# Interface mutations in a minibinder against an ArsR family regulator

The binder covers a patch of a bacterial ArsR family transcriptional regulator formed by the charged end of a helix and neighbouring loops rich in proline and histidine. It is 87 residues long and lays two helices across this surface. All structures and outcomes described here are computed predictions, and none has been checked in the laboratory.

Target sequence: MTTPAPWTFLTNHTHVLLCLQRHPGDTLREVATRVGITERAVQRIVRDLEDAGVLTRERQGRRNTYRLQPSTPLRHPLEAHHTVGELLDLLR

Starting binder: MSPRIRQVLSWQRRARRNYAAGSAALRRLIRETIRRIREKRRSGEGSPEDDIDSLARKRANAREMDANHREAMRFFRARLRELRAAS

Predicted structure:
Amino acid sequence: MTTPAPWTFLTNHTHVLLCLQRHPGDTLREVATRVGITERAVQRIVRDLEDAGVLTRERQGRRNTYRLQPSTPLRHPLEAHHTVGELLDLLR
Amino acid sequence: MSPRIRQVLSWQRRARRNYAAGSAALRRLIRETIRRIREKRRSGEGSPEDDIDSLARKRANAREMDANHREAMRFFRARLRELRAAS
């Protein structure tokens, strides 16, 4: 069944961030289910976000948890007066 | 002062604040990555290869953040010039 929608206004980077904000204890497999992409795709997105300084990975017991850096500026010059935290607040 | 000029000045101020904070945070993460590489080499435990790749990407992201900030400032300055000339 289904063909995915041809596009959305926000990338899956934003969708992964929303999941981690709303469900901070979720595994990346659980995030993948919520976003509707593969776990491997989520792992690549998390790597991008860590390498951009948006996320920091922390171990908590048997699970990784992720700390958001909400003061990080958005990545396009047109968006420079807004932060990751402001974007996520809009969408919460 | 016109409402439009006030708005662009506010955007400019927020962009400067965001850049200062984001740039400082990313520089800290770069230093932490360098430290992990040095510790792995010193101890012989763990492979530093993933950290080396991460370091390169963090540095590229920092350069991109700097470039995007410069472009944003050019945009805000140009917009202010236009608004002031029209008033």

Each design is compared with the parent sequence, meaning the best binder so far. Mutations are always in the binder.

## 1. Ser10 to Thr and Asp53 to Glu

Ser10, in helix 1, has no lasting contact with the target, and Asp53, in helix 2, only grazes target Arg47. The predicted effect of the pair is neutral, and neither is kept. Neither new residue engages the target steadily, so these conservative mutations probably lie too far out to matter.

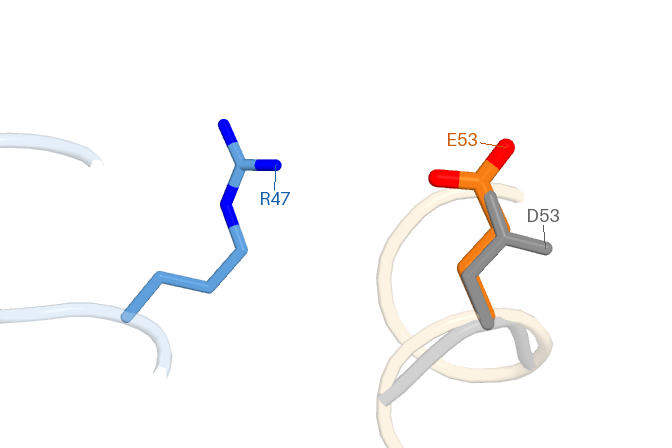
Asp53 to Glu near target Arg47, with the old side chain in gray, the new one in orange and the target in blue. Only one of the repeated predictions is pictured each time, with dashes for its possible hydrogen bonds; a bond that most other predictions lack is treated as absent in the text.

## 2. Leu26 to Ser

Leu26, in helix 1, lightly touches target Asp51, Ala52 and Gly53. With serine, the modelled interaction gets weaker. The binder can no longer be placed reliably, which suggests that leucine's nonpolar bulk supports either the interface or the binder's own fold.

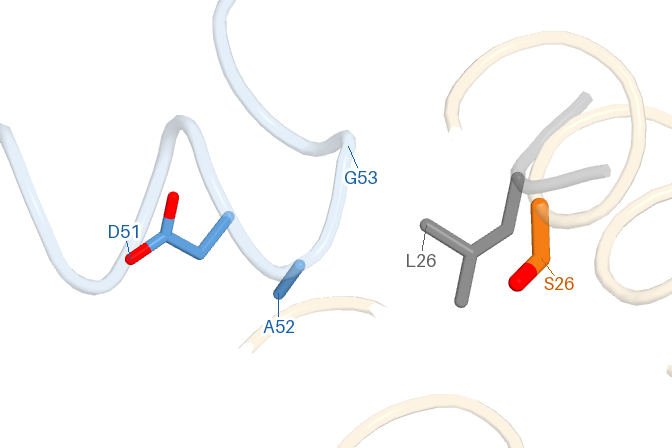
Leu26 to Ser beside target Asp51, Ala52 and Gly53.

## 3. Arg14 to His

Arg14, in helix 1, lies against target His81 and hydrogen-bonds to its backbone. The modelled interaction is essentially unchanged, and arginine stays. Histidine keeps the packing without the hydrogen bond, so that bond appears dispensable.

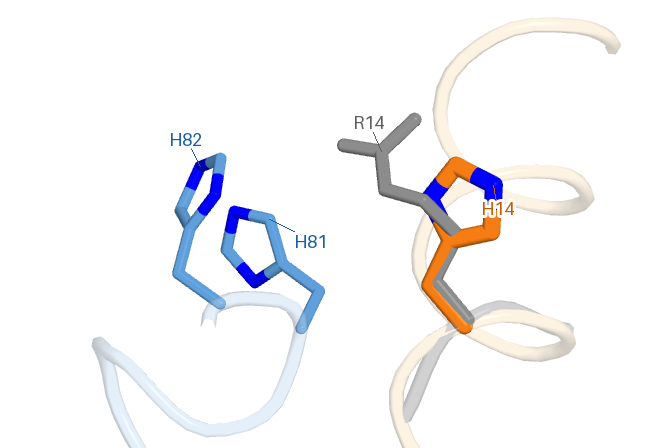
Arg14 to His beside target His81 and His82.

## 4. Ala72 to Asp

Ala72, in helix 2, rests its methyl group on target Pro77. The modelled interface deteriorates sharply, and no dependable binding arrangement emerges. A carboxylate pressed against a proline ring would probably be crowded and would shed water without gaining a polar partner.

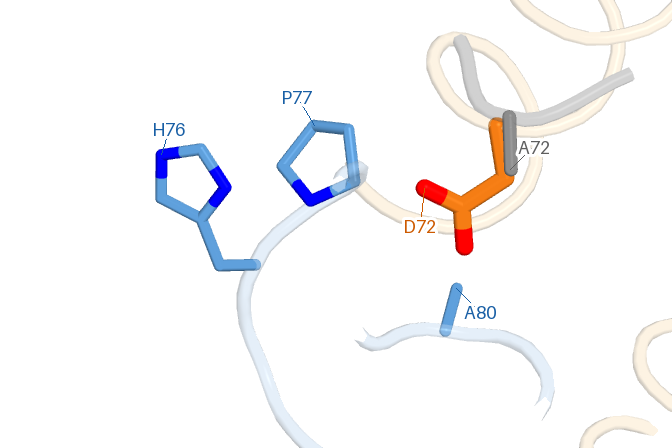
Ala72 to Asp with target His76, Pro77 and Ala80.

## 5. Ala15 to Leu and Gly22 to Asn

Both mutations enlarge small residues in helix 1, where Ala15 sits against target Ala80 and Gly22 skims target Pro73. This design is expected to be a weaker binder. Its position on the target is uncertain. Added bulk may hold the helix away from the loop, although either mutation could be responsible.

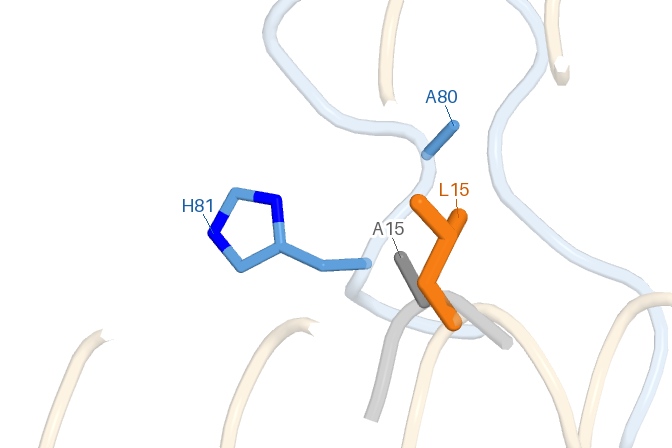
Ala15 to Leu beside target Ala80 and His81.

## 6. Ala72 to Leu

The alanine facing target Pro77 now becomes a larger nonpolar residue. The predicted effect is strongly negative, and the complex has no well-defined geometry. Since leucine and aspartate both fare badly, limited space is a likelier shared cause than charge.

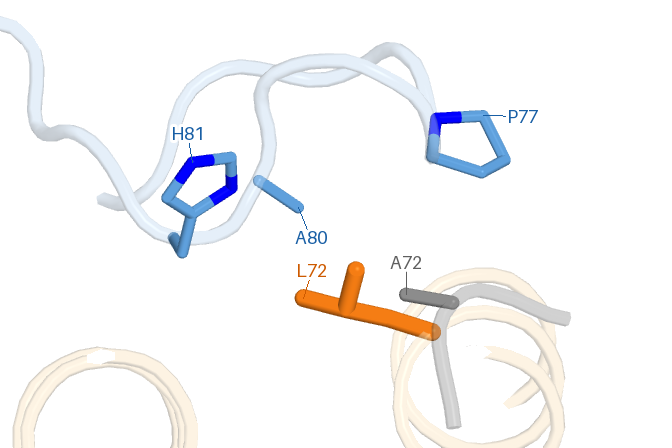
Ala72 to Leu with target Pro77, Ala80 and His81.

## 7. Lys58 to Arg

Lys58, in helix 2, packs against target Asp51 and forms a salt bridge with it. The modelled interface improves, and Arg58 enters the parent sequence. Arginine keeps both interactions, while binder Ser54 loses its hydrogen bond to the same aspartate. The contacts alone do not explain the gain, but the longer side chain and flat guanidinium group may meet the carboxylate more favorably.

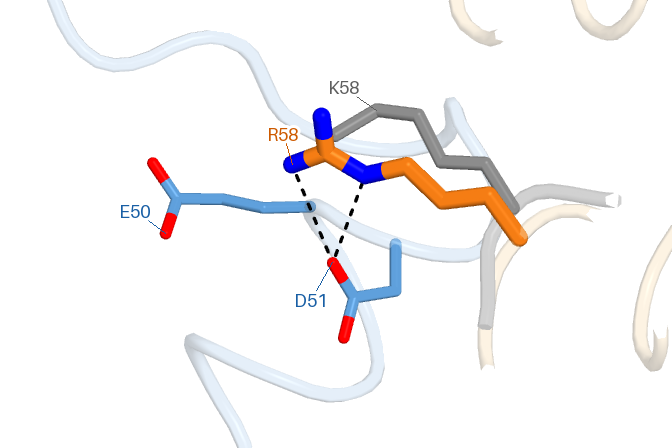
Lys58 to Arg beside target Glu50 and Asp51.

## 8. Ala72 to Gly

This mutation removes the methyl group that meets target Pro77. The modelled interaction gets much weaker. Glycine hardly reaches the proline, binder Arg14 loses its hold on target His81, and binder Asn18 loses its hydrogen bond to target Ala80, although binder Phe76 gains contact with that histidine. Alanine seems to fill a shallow space precisely, and glycine's flexibility may also loosen the helix.

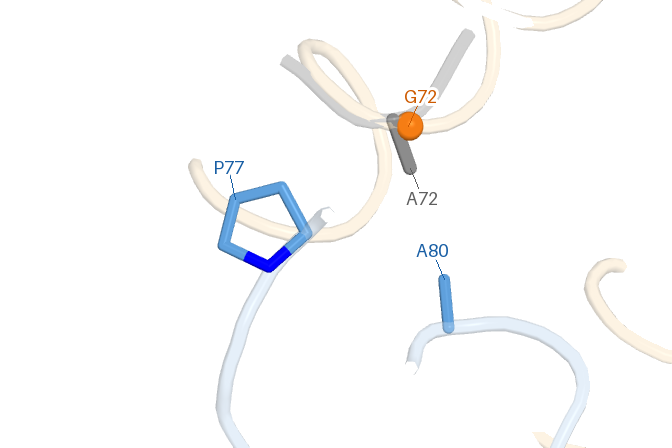
Ala72 to Gly beside target Pro77 and Ala80.

## 9. Asn18 to Ser and Arg58 to Lys

Asn18, in helix 1, contacts target Pro73 and hydrogen-bonds to the backbone of target Ala80, while Arg58 pairs with target Asp51. The result is expected to be a far weaker binder, and it cannot be positioned with confidence. Returning to lysine undoes the gain of design 7. The larger loss here suggests that serine is also too short to reach the loop backbone, but that mutation is not examined alone.

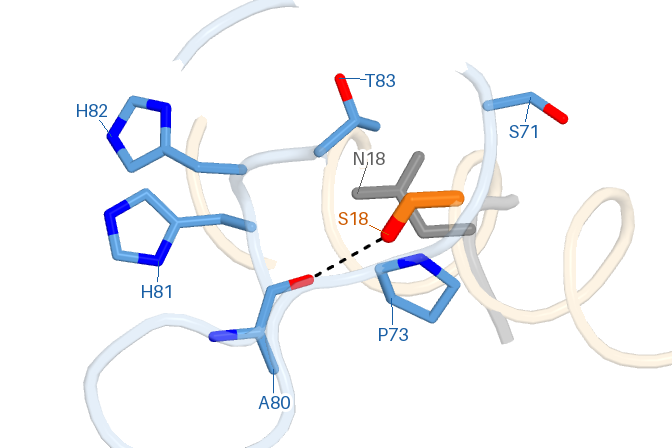
Asn18 to Ser among target Ser71, Pro73, Ala80, His81, His82 and Thr83.

## 10. Arg58 to His

Histidine replaces the arginine that forms a salt bridge with target Asp51. The modelled interface deteriorates severely, leaving no reliable picture of the contacts. Histidine is shorter than lysine or arginine and mostly uncharged at neutral pH, so it probably cannot sustain the ion pair.

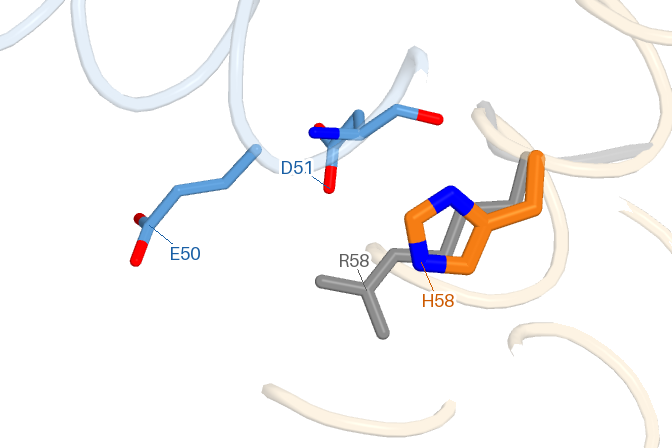
Arg58 to His, laid onto the parent's pose, beside target Glu50 and Asp51.

## 11. Trp11 to Asp

Trp11, in helix 1, sets its large aromatic side chain against target His81. The predicted effect is positive, and Asp11 is carried forward. Aspartate touches the same histidine with no new hydrogen bond or salt bridge, so the cause is unclear. A small acidic group may suit the polar imidazole ring, or the nearby arginines of its own helix, better than tryptophan does.

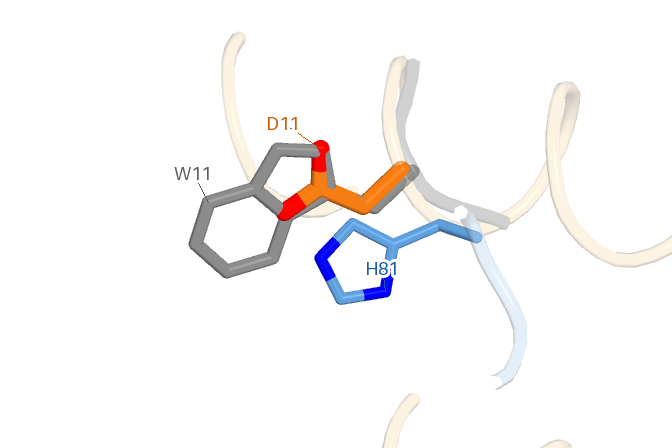
Trp11 to Asp beside target His81.

## 12. Ala25 to Asn and Phe75 to Leu

Ala25, in helix 1, makes no consistent target contact, and Phe75, in helix 2, just brushes target Leu78. The modelled interaction gets stronger, and both mutations join the parent sequence.

Asn25 hydrogen-bonds to the backbone of target Gly53, and Leu75 nestles against target Pro77 and Leu78. The salt bridge between binder Glu64 and target Arg75 is lost. The amide supplies a polar contact that alanine cannot make, and leucine may fit the nonpolar loop better than a rigid ring, but their contributions cannot be separated.

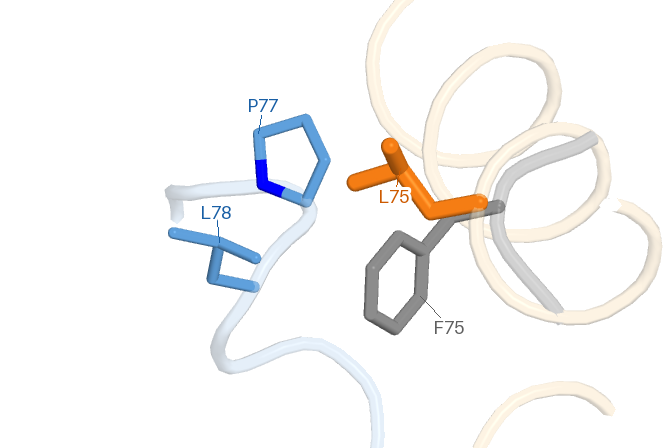
Phe75 to Leu beside target Pro77 and Leu78.

## 13. Asn68 to Tyr

Asn68, in helix 2, hydrogen-bonds to the backbone of target Arg75 and touches target Pro77. With tyrosine, the modelled interface deteriorates. The new side chain lies against both residues but lacks the hydrogen bond, and binder Leu75 loses contact with target Leu78. These losses apparently outweigh the return of binder Glu64's salt bridge.

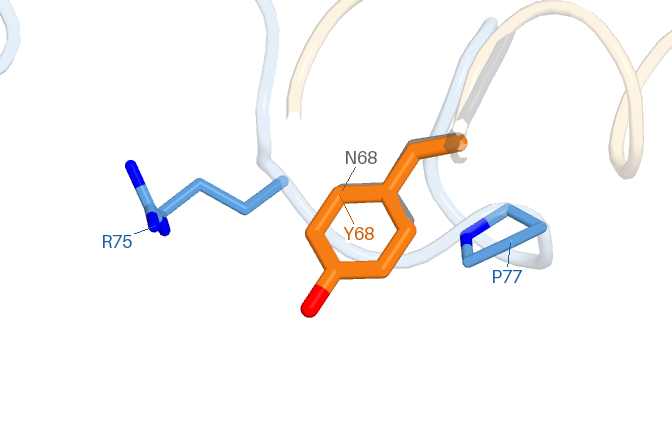
Asn68 to Tyr beside target Arg75 and Pro77.

## 14. Arg14 to Lys

Lysine keeps the positive charge of the residue that packs against target His81 and bonds to its backbone. Predicted binding stays about level, so the parent sequence is retained. As with histidine, the packing survives without the hydrogen bond, and here binder Glu64 also regains its bridge to target Arg75. Covering the histidine seems to be the main job of this position.

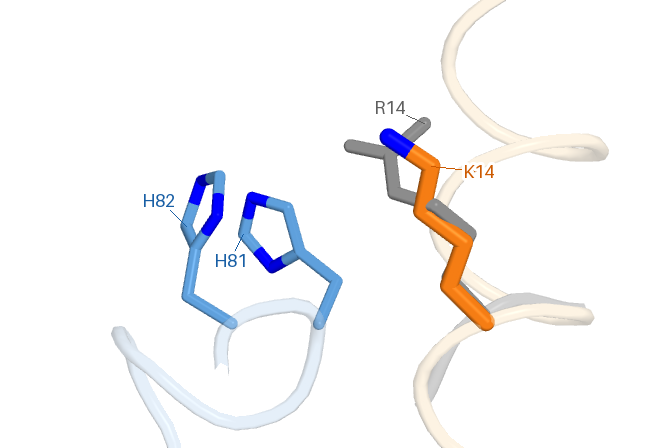
Arg14 to Lys beside target His81 and His82.

## 15. Ser54 to Tyr

In the parent sequence, Ser54 of helix 2 makes only glancing contact with target Asp51. The predicted effect of tyrosine is negative.

The new side chain merely grazes target Glu50 and Asp51, but other contacts shift. Binder Arg58 trades its salt bridge for a hydrogen bond to the backbone of target Glu50, and binder Leu75 parts from target Leu78. Binder Asn25 and Asn61 gain packing against target Gln69 and Asp51, respectively. The bulky ring probably disturbs the Arg58 ion pair, one helical turn away.

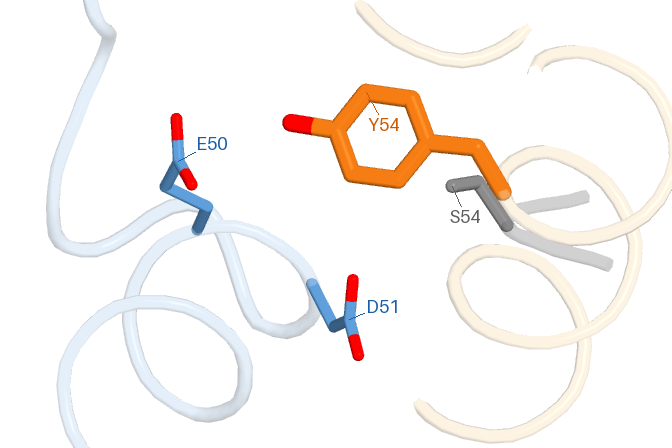
Ser54 to Tyr beside target Glu50 and Asp51.

## 16. Asn68 to Leu

A nonpolar residue of similar size replaces the asparagine that bonds to the backbone of target Arg75 and touches target Pro77. This design is expected to be a weaker binder. Leucine packs against both, and binder Glu64 recovers its salt bridge, but the backbone hydrogen bond is gone. Tyrosine shares that loss, which points to the bond as asparagine's advantage.

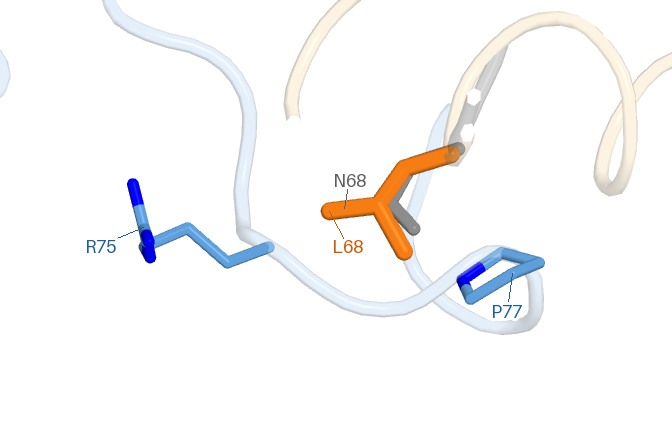
Asn68 to Leu beside target Arg75 and Pro77.

## What the target wants from a binder

Design 12 is the best overall. It carries Trp11 to Asp, Ala25 to Asn, Lys58 to Arg and Phe75 to Leu, has a confidently modelled interface, and is expected to be a much stronger binder than the starting sequence.

Final binder: MSPRIRQVLSDQRRARRNYAAGSANLRRLIRETIRRIREKRRSGEGSPEDDIDSLARRRANAREMDANHREAMRLFRARLRELRAAS

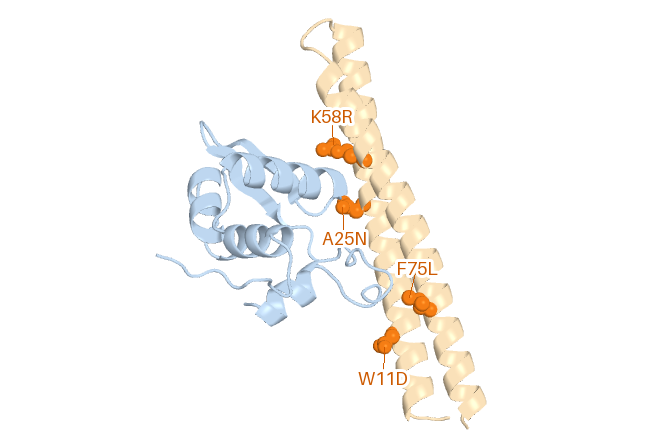
The whole final complex, with the target in pale blue, the binder in pale orange and the side chains that differ from the start as orange spheres.

At the target helix, the predictions favor a long, positively charged residue at binder position 58, preferably arginine, which joins binder Arg57 around target Asp51. Nearby, leucine is preferred to serine at binder position 26, against target Ala52.

Along the loops, they favor asparagines that bond to the target backbone, most clearly binder Asn68 and probably Asn18. Binder Asn25 and Leu75 are favored as a pair, and alanine is the best fit tried at position 72, opposite target Pro77. Beside target His81, binder position 11 prefers aspartate to tryptophan, while position 14 accepts arginine, lysine or histidine.

The predictions argue against enlarging or shrinking binder Ala72, removing the charge at position 58, and exchanging the hydrogen bond at position 68 for nonpolar packing. They also disfavor a bulky ring at position 54 and added bulk at positions 15 and 22 together.